A binder for this site has to cover exposed hydrophobic side chains while accommodating the acidic and basic groups scattered around them. The target is the substrate-binding protein of a glycine betaine/proline transport system from Pseudomonadota, and the binder is a helical miniprotein of 63 residues. All structures and effects on binding described here come from prediction, not from laboratory experiments.

Target sequence: MTGIRTELTAPRLAAFAVAGALALTAGMPRPASASEPIRFAVQAWPGVTVKTAVATRVLEAMGYRTETRELGSQFIYKGIESGEVDVSFGAWMPAHKSMLQPLLDKGEAVQLAANLKGAIQGLAVPTSVCEAGITSVEDLVANGERFGRKIYAIEPGAGMTRAFKKAVKNDYQGLGDWEVVPSSVAGMLAQVERAVGKDEAIVFHGWKPHWMDVKFDICFLDDKESSEIAALETTVHTVIPDGWTDANPNVARFLKQFRVEPSTQSRWIHAYSYKDRELDRVARQWIERNLDTIEGWLKGVTAKDGGPAIDAVRAAYGSS

Starting binder sequence: SDEELSREMRRLFEELRRRIKIDDDNEREAIEQMRDAVDGKVPLDESDKRFYIRLIKKMLEKL

Backbone model:
């Protein structure tokens, strides 16, 4: 823990005080210490990756330093608990409840704001499959051979991957002889693309916003018994350590106002992960074209050295 | 050095594992994932290793 030194106070006994004062030119305060960067963590998911790149470029235009680290969700929350991570934009609730709720209950983390509302995730199939009559978990189980009894998912630590594995372990609605096949986001979507191209049935972790629902035309399966694995309405939260708002009120105001429409996140994901554009380019070009949205995020927010934050962002990204 | 960071991270992880009492599935899962990182099953650069070293030290401080 590095302390910030403040001088001085009253400069000083001065004078010789003054003298002191004048002799004190040798003790002139050093330039302010370099501030510690604001530490962001992202899962290996394209949405939170671009979202964080946009937010951090805005903060850097305001004069803050930032750092971003890719971590699994458990380590993000352990990092927040320990004070080694400052901000996560990737808390998909309620899927993350078992990991996050204990920290909230103990007052070690704060859900500062919802940064995206109206997300959906769960078991999904291509539209051709649901139009053929497979629209529910019950239908899925009844047609297991068509799917090879495999559910394609993302990394093992993802909230929905854990939910699918729990359902299989518990033989939920007859899923006990199914296999969850985890991989990366890109690995799972490659399997979906292959199956769609061959007109084969597949069931996988679908979510909105994402480019998958534009490119593949997907349906979310229904589940009359529970929404834990099917058609799960989801809010994405910004999570910070307890006390962080009090220590960082200006940045916290930005973070509270940082809200992203699902369509914006879908376009970010498409540019970054489908079109394979460089992350910095995607974030920077979006900022340049969306200064009015960013102004909304920055109401009452100042640049680190004073003045309206939007003016600093316009100076860095505006062309006129 | 990178090798020194790996040794320090492993040393701290083994101390944490010896002292921590695992009370729930989330803690067990976190410890198992940390073991994979420490054992080199997940690629880590020097910055990542320093992060894990700091994280494990903070976890030890809370015991």

The binder's second helix lies against target residues Q74, F75, K78, S98 and R162, while its third runs from the target's R69 and L71 to E81 and E84. Each variant makes one substitution in the parent, the best design up to that point.

## Variant 1: position 51

Changing F to R at position 51, in the third helix, is predicted to be severely damaging. The parent's ring rests on target residues R69, L71, E84 and V85, whereas the variant cannot be placed with confidence. Arginine probably suffers from bringing a positive charge into a partly greasy patch beside the target's R69.

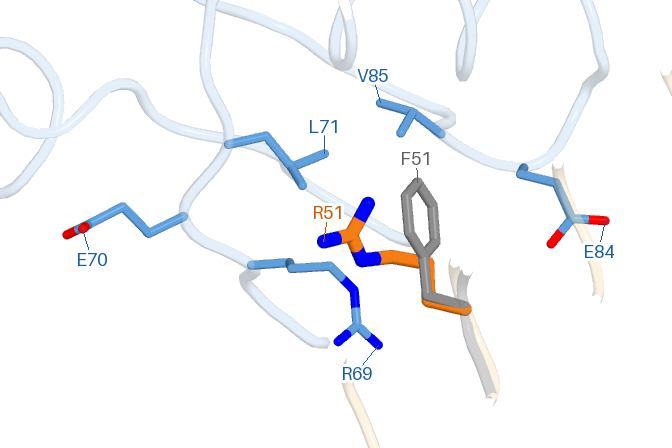
F to R at position 51, overlaid on the parent's pose, with the old side chain gray, the new one orange and target residues R69, E70, L71, E84 and V85 blue. Here and below, any dashes link polar atoms that lie close in one sampled model; only those that persist from model to model count as bonds in the text.

## Variant 2: position 51

With F to Y at position 51, the design ranks worse. Tyrosine keeps the same packing partners and adds a hydrogen bond to the backbone of the target's F75. That bond may not repay the cost of stripping water from the hydroxyl and fitting it in.

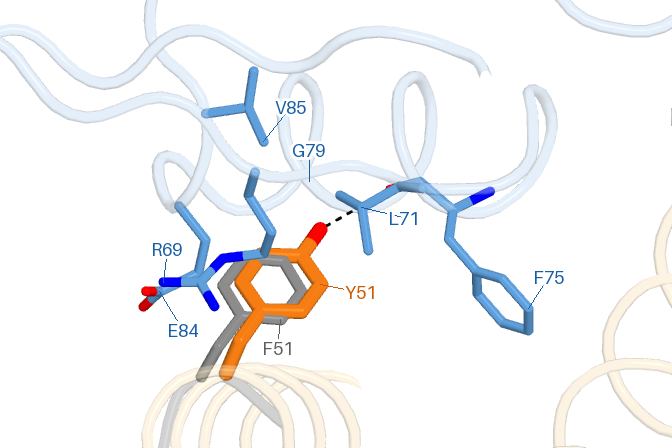
F to Y at position 51, with target residues R69, L71, F75, E84 and V85.

## Variant 3: position 27

E to D at position 27, in the second helix, is predicted to be advantageous and is carried forward. Both acids form a salt bridge with the target's K78, but the binder's M59 now packs against that lysine too. The shorter acid may hold K78 where its hydrocarbon stem is easier to reach.

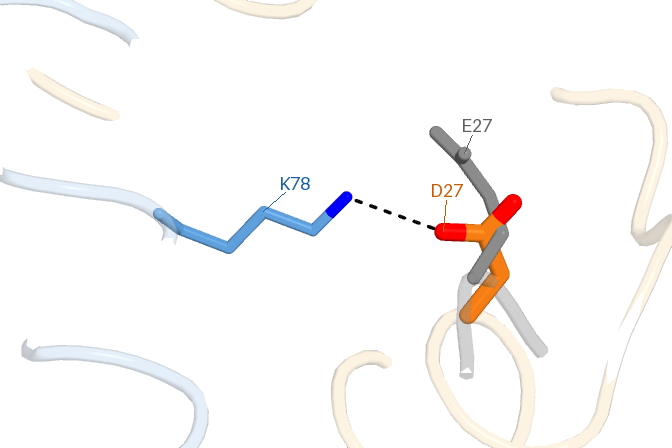
E to D at position 27, with the target's K78.

## Variant 4: position 62

Replacing K with R at position 62, near the binder's C terminus, leaves the ranking about level, so lysine stays. Lysine pairs with the target's E81, while arginine leans on E81 and pairs with the target's E108. Trading one salt bridge for another appears to be an even exchange.

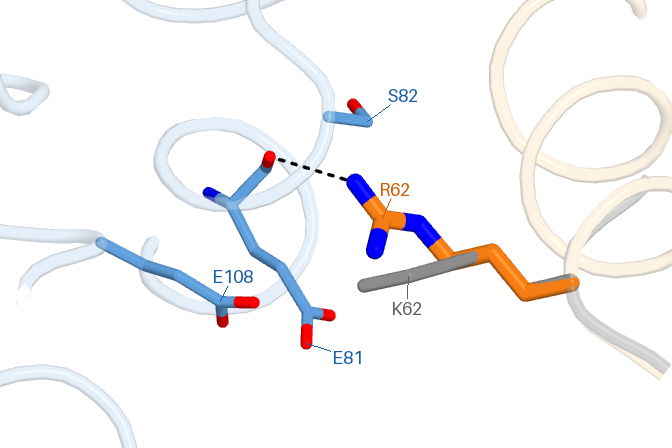
K to R at position 62, with the parent overlaid on the new pose beside target residues E81, S82 and E108.

## Variant 5: position 34

M to F at position 34, in the second helix, is predicted to be tolerated, without enough benefit to be kept. Either side chain lies against the target's F75, and the binder's Y52 gains contact with the target's L71. Flexible methionine seems to cover F75 as usefully as a ring does.

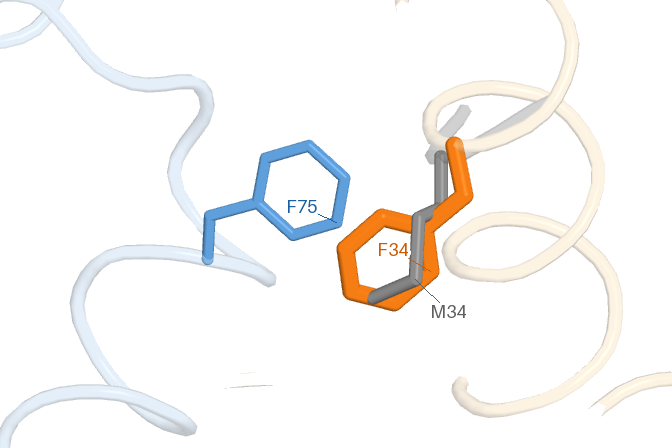
M to F at position 34, with the target's F75.

## Variant 6: position 26

The substitution N to Q at position 26 ranks far worse. In the parent, this second-helix asparagine hydrogen bonds to the target's R162 and the backbone of its S98, and touches its M99. Glutamine still touches M99 and bonds to that residue's backbone, but loses both original bonds. One extra methylene apparently carries the amide past its best partners.

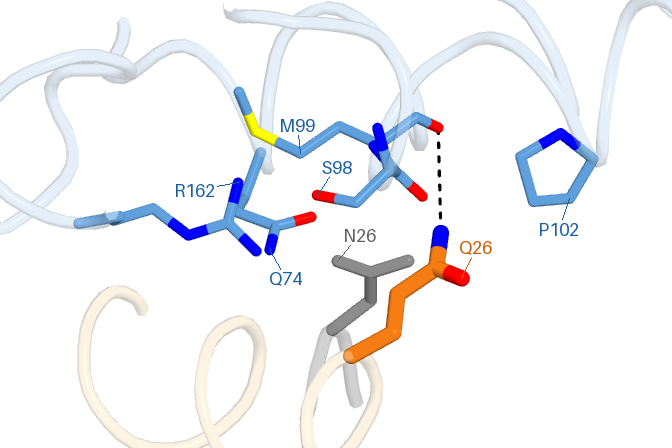
N to Q at position 26, with target residues Q74, S98, M99 and R162.

## Variant 7: position 30

A to V at position 30, in the second helix, ranks better and gives a new parent. Alanine only grazes the target's Q74 and F75, whereas valine sits against its Q74 and K78. The added methyl groups plausibly fill a gap beside the nonpolar stems of these polar residues.

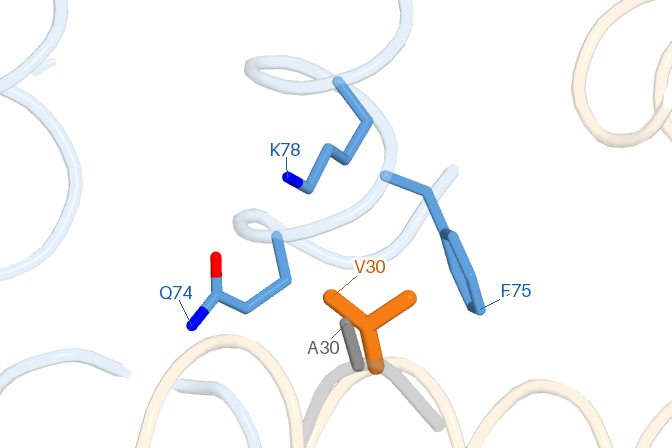
A to V at position 30, with target residues Q74, F75 and K78.

## Variant 8: position 51

F to L at position 51 is predicted to be highly damaging. No reliable pose remains to compare with the ring's contacts on target residues R69, L71, E84 and V85. Leucine is hydrophobic but lacks a broad, flat face, which suggests that shape matters here.

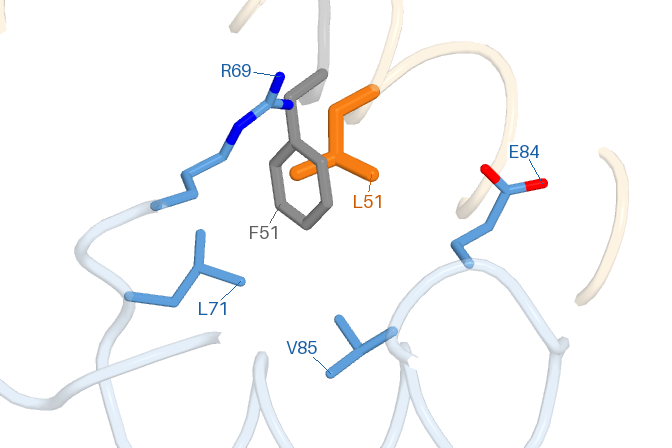
F to L at position 51, with target residues R69, L71, E84 and V85.

## Variant 9: position 34

The ranking hardly moves for M to Y at position 34, and methionine is retained. Tyrosine likewise rests on the target's F75. The binder's L55 also reaches F75, and its K58 bonds to the backbone of the target's S82, yet these additions bring no clear predicted benefit.

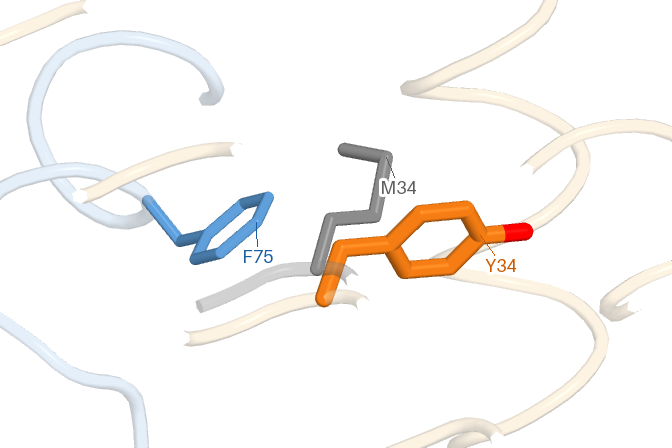
M to Y at position 34, with the target's F75.

## Variant 10: position 47

Changing S to V at position 47, early in the third helix, ranks much worse. Serine hydrogen bonds to the target's R69 through both backbone and side chain, while valine merely brushes the target's E67 and R69. Valine has no hydroxyl, and its branching may also push the backbone out of bonding range.

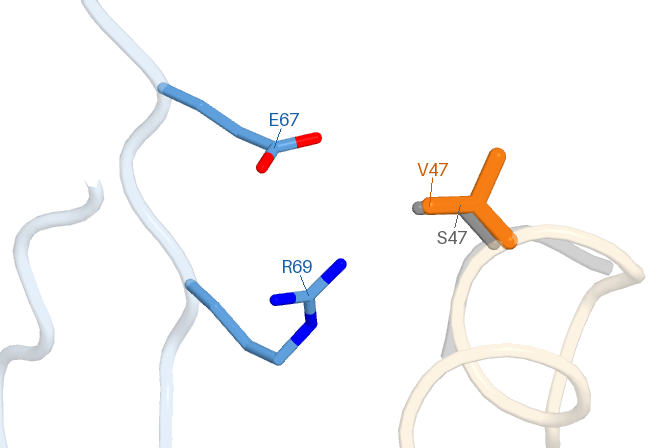
S to V at position 47, with target residues E67 and R69.

## Variant 11: position 33

Q to G at position 33, in the second helix, is predicted to be advantageous and joins the parent. Glutamine lies against the target's F75, whereas glycine scarcely reaches Q74 or F75. The binder's E29 gives up a salt bridge with the target's R162 and a hydrogen bond to its Q74, instead packing on Q74 and bonding to it through the backbone. The binder's K58 also gains a bond to the backbone of the target's S82. Glycine usually destabilizes helices, but here removing the side chain may let the helix settle closer.

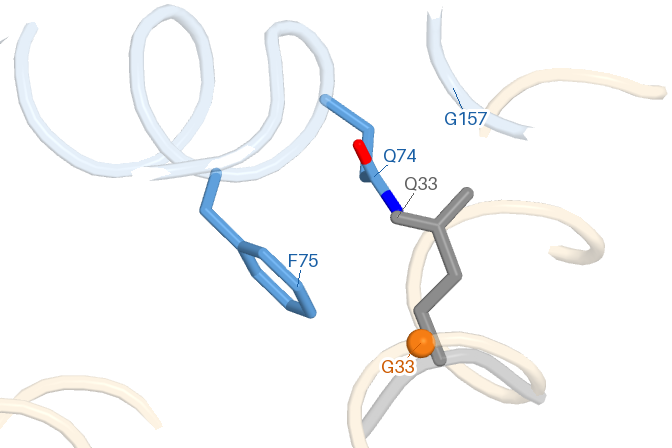
Q to G at position 33, with target residues Q74, F75 and G157.

## Variant 12: position 46

E to P at position 46 is predicted to be tolerated but is not adopted. Neither residue makes steady contact with the target, and proline is often acceptable at the start of a helix, as here. The salt bridge from the binder's D27 to the target's K78, absent in the current parent, returns without a clear gain.

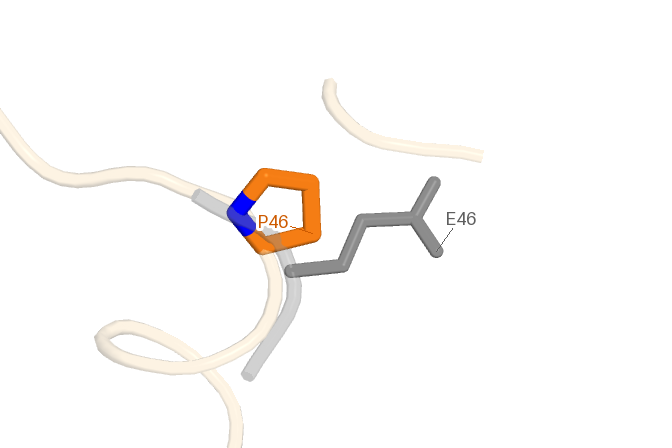
E to P at position 46, with no target residue near enough to draw.

## Variant 13: position 30

Reverting V to A at position 30 ranks far worse. Valine's packing on the target's Q74 gives way to glancing contacts, and the binder's E29 loses its packing and backbone bond to Q74. The binder's D27 regains its bridge to the target's K78 but does not compensate. Valine therefore seems to support its neighbor's contacts as well as making its own.

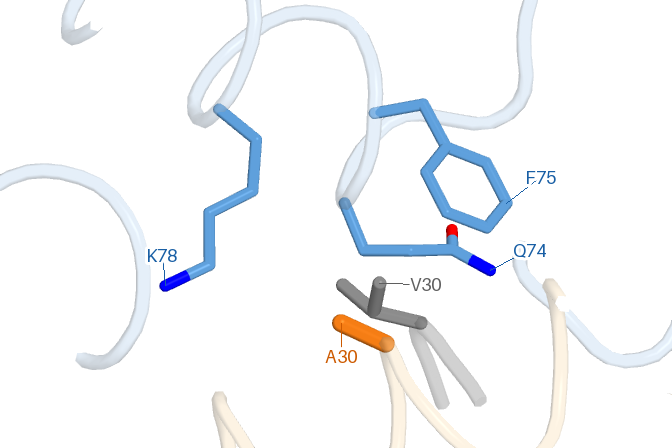
V to A at position 30, with target residues Q74, F75 and K78.

## Variant 14: position 51

For F to I at position 51, the predicted effect is severely damaging. The parent's packing around the target's L71 and V85 is replaced by an uncertain pose. Like leucine, isoleucine probably cannot span the surface that the ring covers.

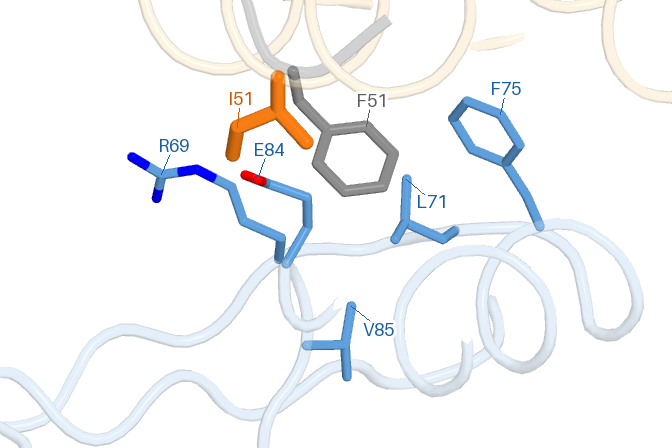
F to I at position 51, with target residues R69, L71, F75, E84 and V85.

## Variant 15: position 29

E to S at position 29 ranks about the same, so the parent stands. Serine preserves the backbone bond to the target's Q74 and the packing on its Q74 and R162. With the glutamate's salt bridge already gone, its charge appears dispensable.

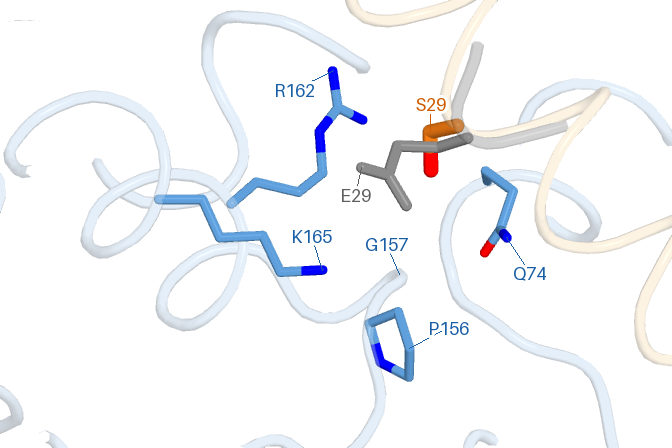
E to S at position 29, with target residues Q74, P156, G157 and R162.

## Variant 16: position 54

Substituting R with I at position 54, in the third helix, is predicted to be tolerated, though arginine remains in the parent. Arginine packs and pairs with the target's E84 but sits near the like charge of its R69. Isoleucine keeps only the packing, so the lost attraction and relieved repulsion may roughly cancel.

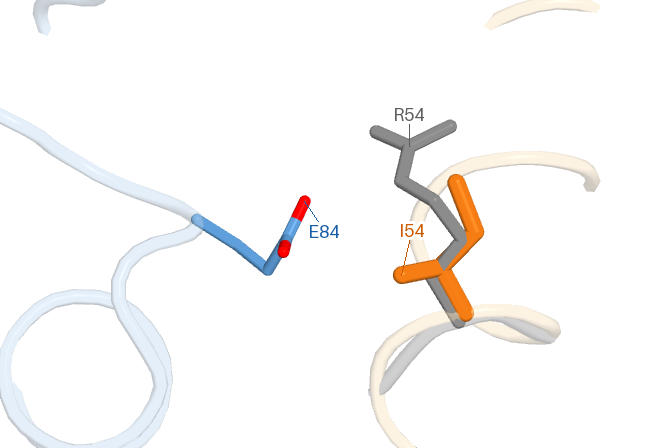
R to I at position 54, with the target's E84.

## Variant 17: position 51

F to H at position 51 ranks far worse. The ring's seat on target residues R69, L71, E84 and V85 again gives way to a pose too uncertain to interpret. Histidine is flat and aromatic, but probably too small and polar for this patch.

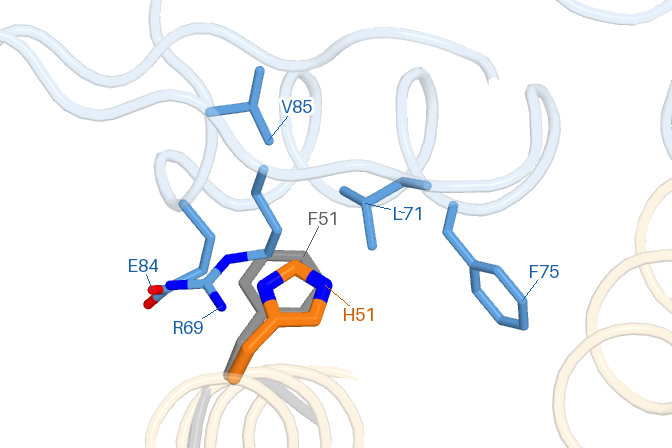
F to H at position 51, overlaid on the parent's pose, with target residues R69, L71, F75, E84 and V85.

## What this target wants

The best design is variant 11, combining E to D at position 27, A to V at position 30 and Q to G at position 33. It ranks far better than the starting binder, and its interface is predicted with confidence.

Final binder sequence: SDEELSREMRRLFEELRRRIKIDDDNDREVIEGMRDAVDGKVPLDESDKRFYIRLIKKMLEKL

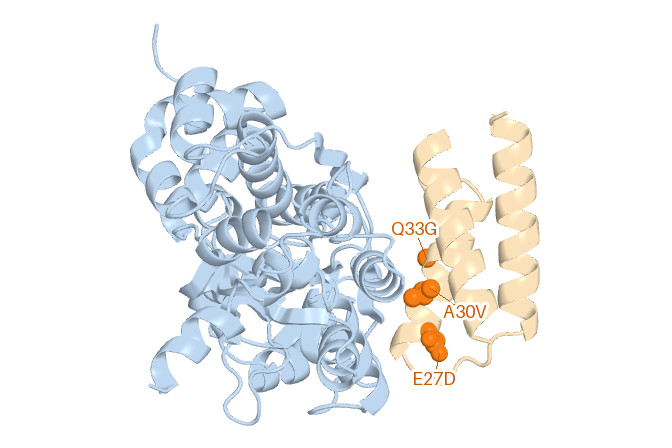
The final complex, with the target pale blue, the binder pale orange and side chains that differ from the start shown as orange spheres.

The predictions favor a large, nonpolar aromatic ring at binder position 51. Tyrosine is the least costly replacement for phenylalanine, while arginine, leucine, isoleucine and histidine all lose a confident pose. They also favor short hydrogen-bonding side chains at the binder's N26, facing the target's S98 and R162, and at its S47, facing the target's R69. Lengthening the first or making the second hydrophobic is best avoided.

Along the binder's second helix, the modelled preference is for valine over alanine at position 30, glycine over glutamine at 33, and aspartate over glutamate at 27, although that acid's salt bridge is not steady. Position 34 accepts methionine or an aromatic ring against the target's F75, and positions 29, 46, 54 and 62 tolerate the alternatives tried. Overall, the predictions reward close fit more consistently than added hydrogen bonds or charge pairs.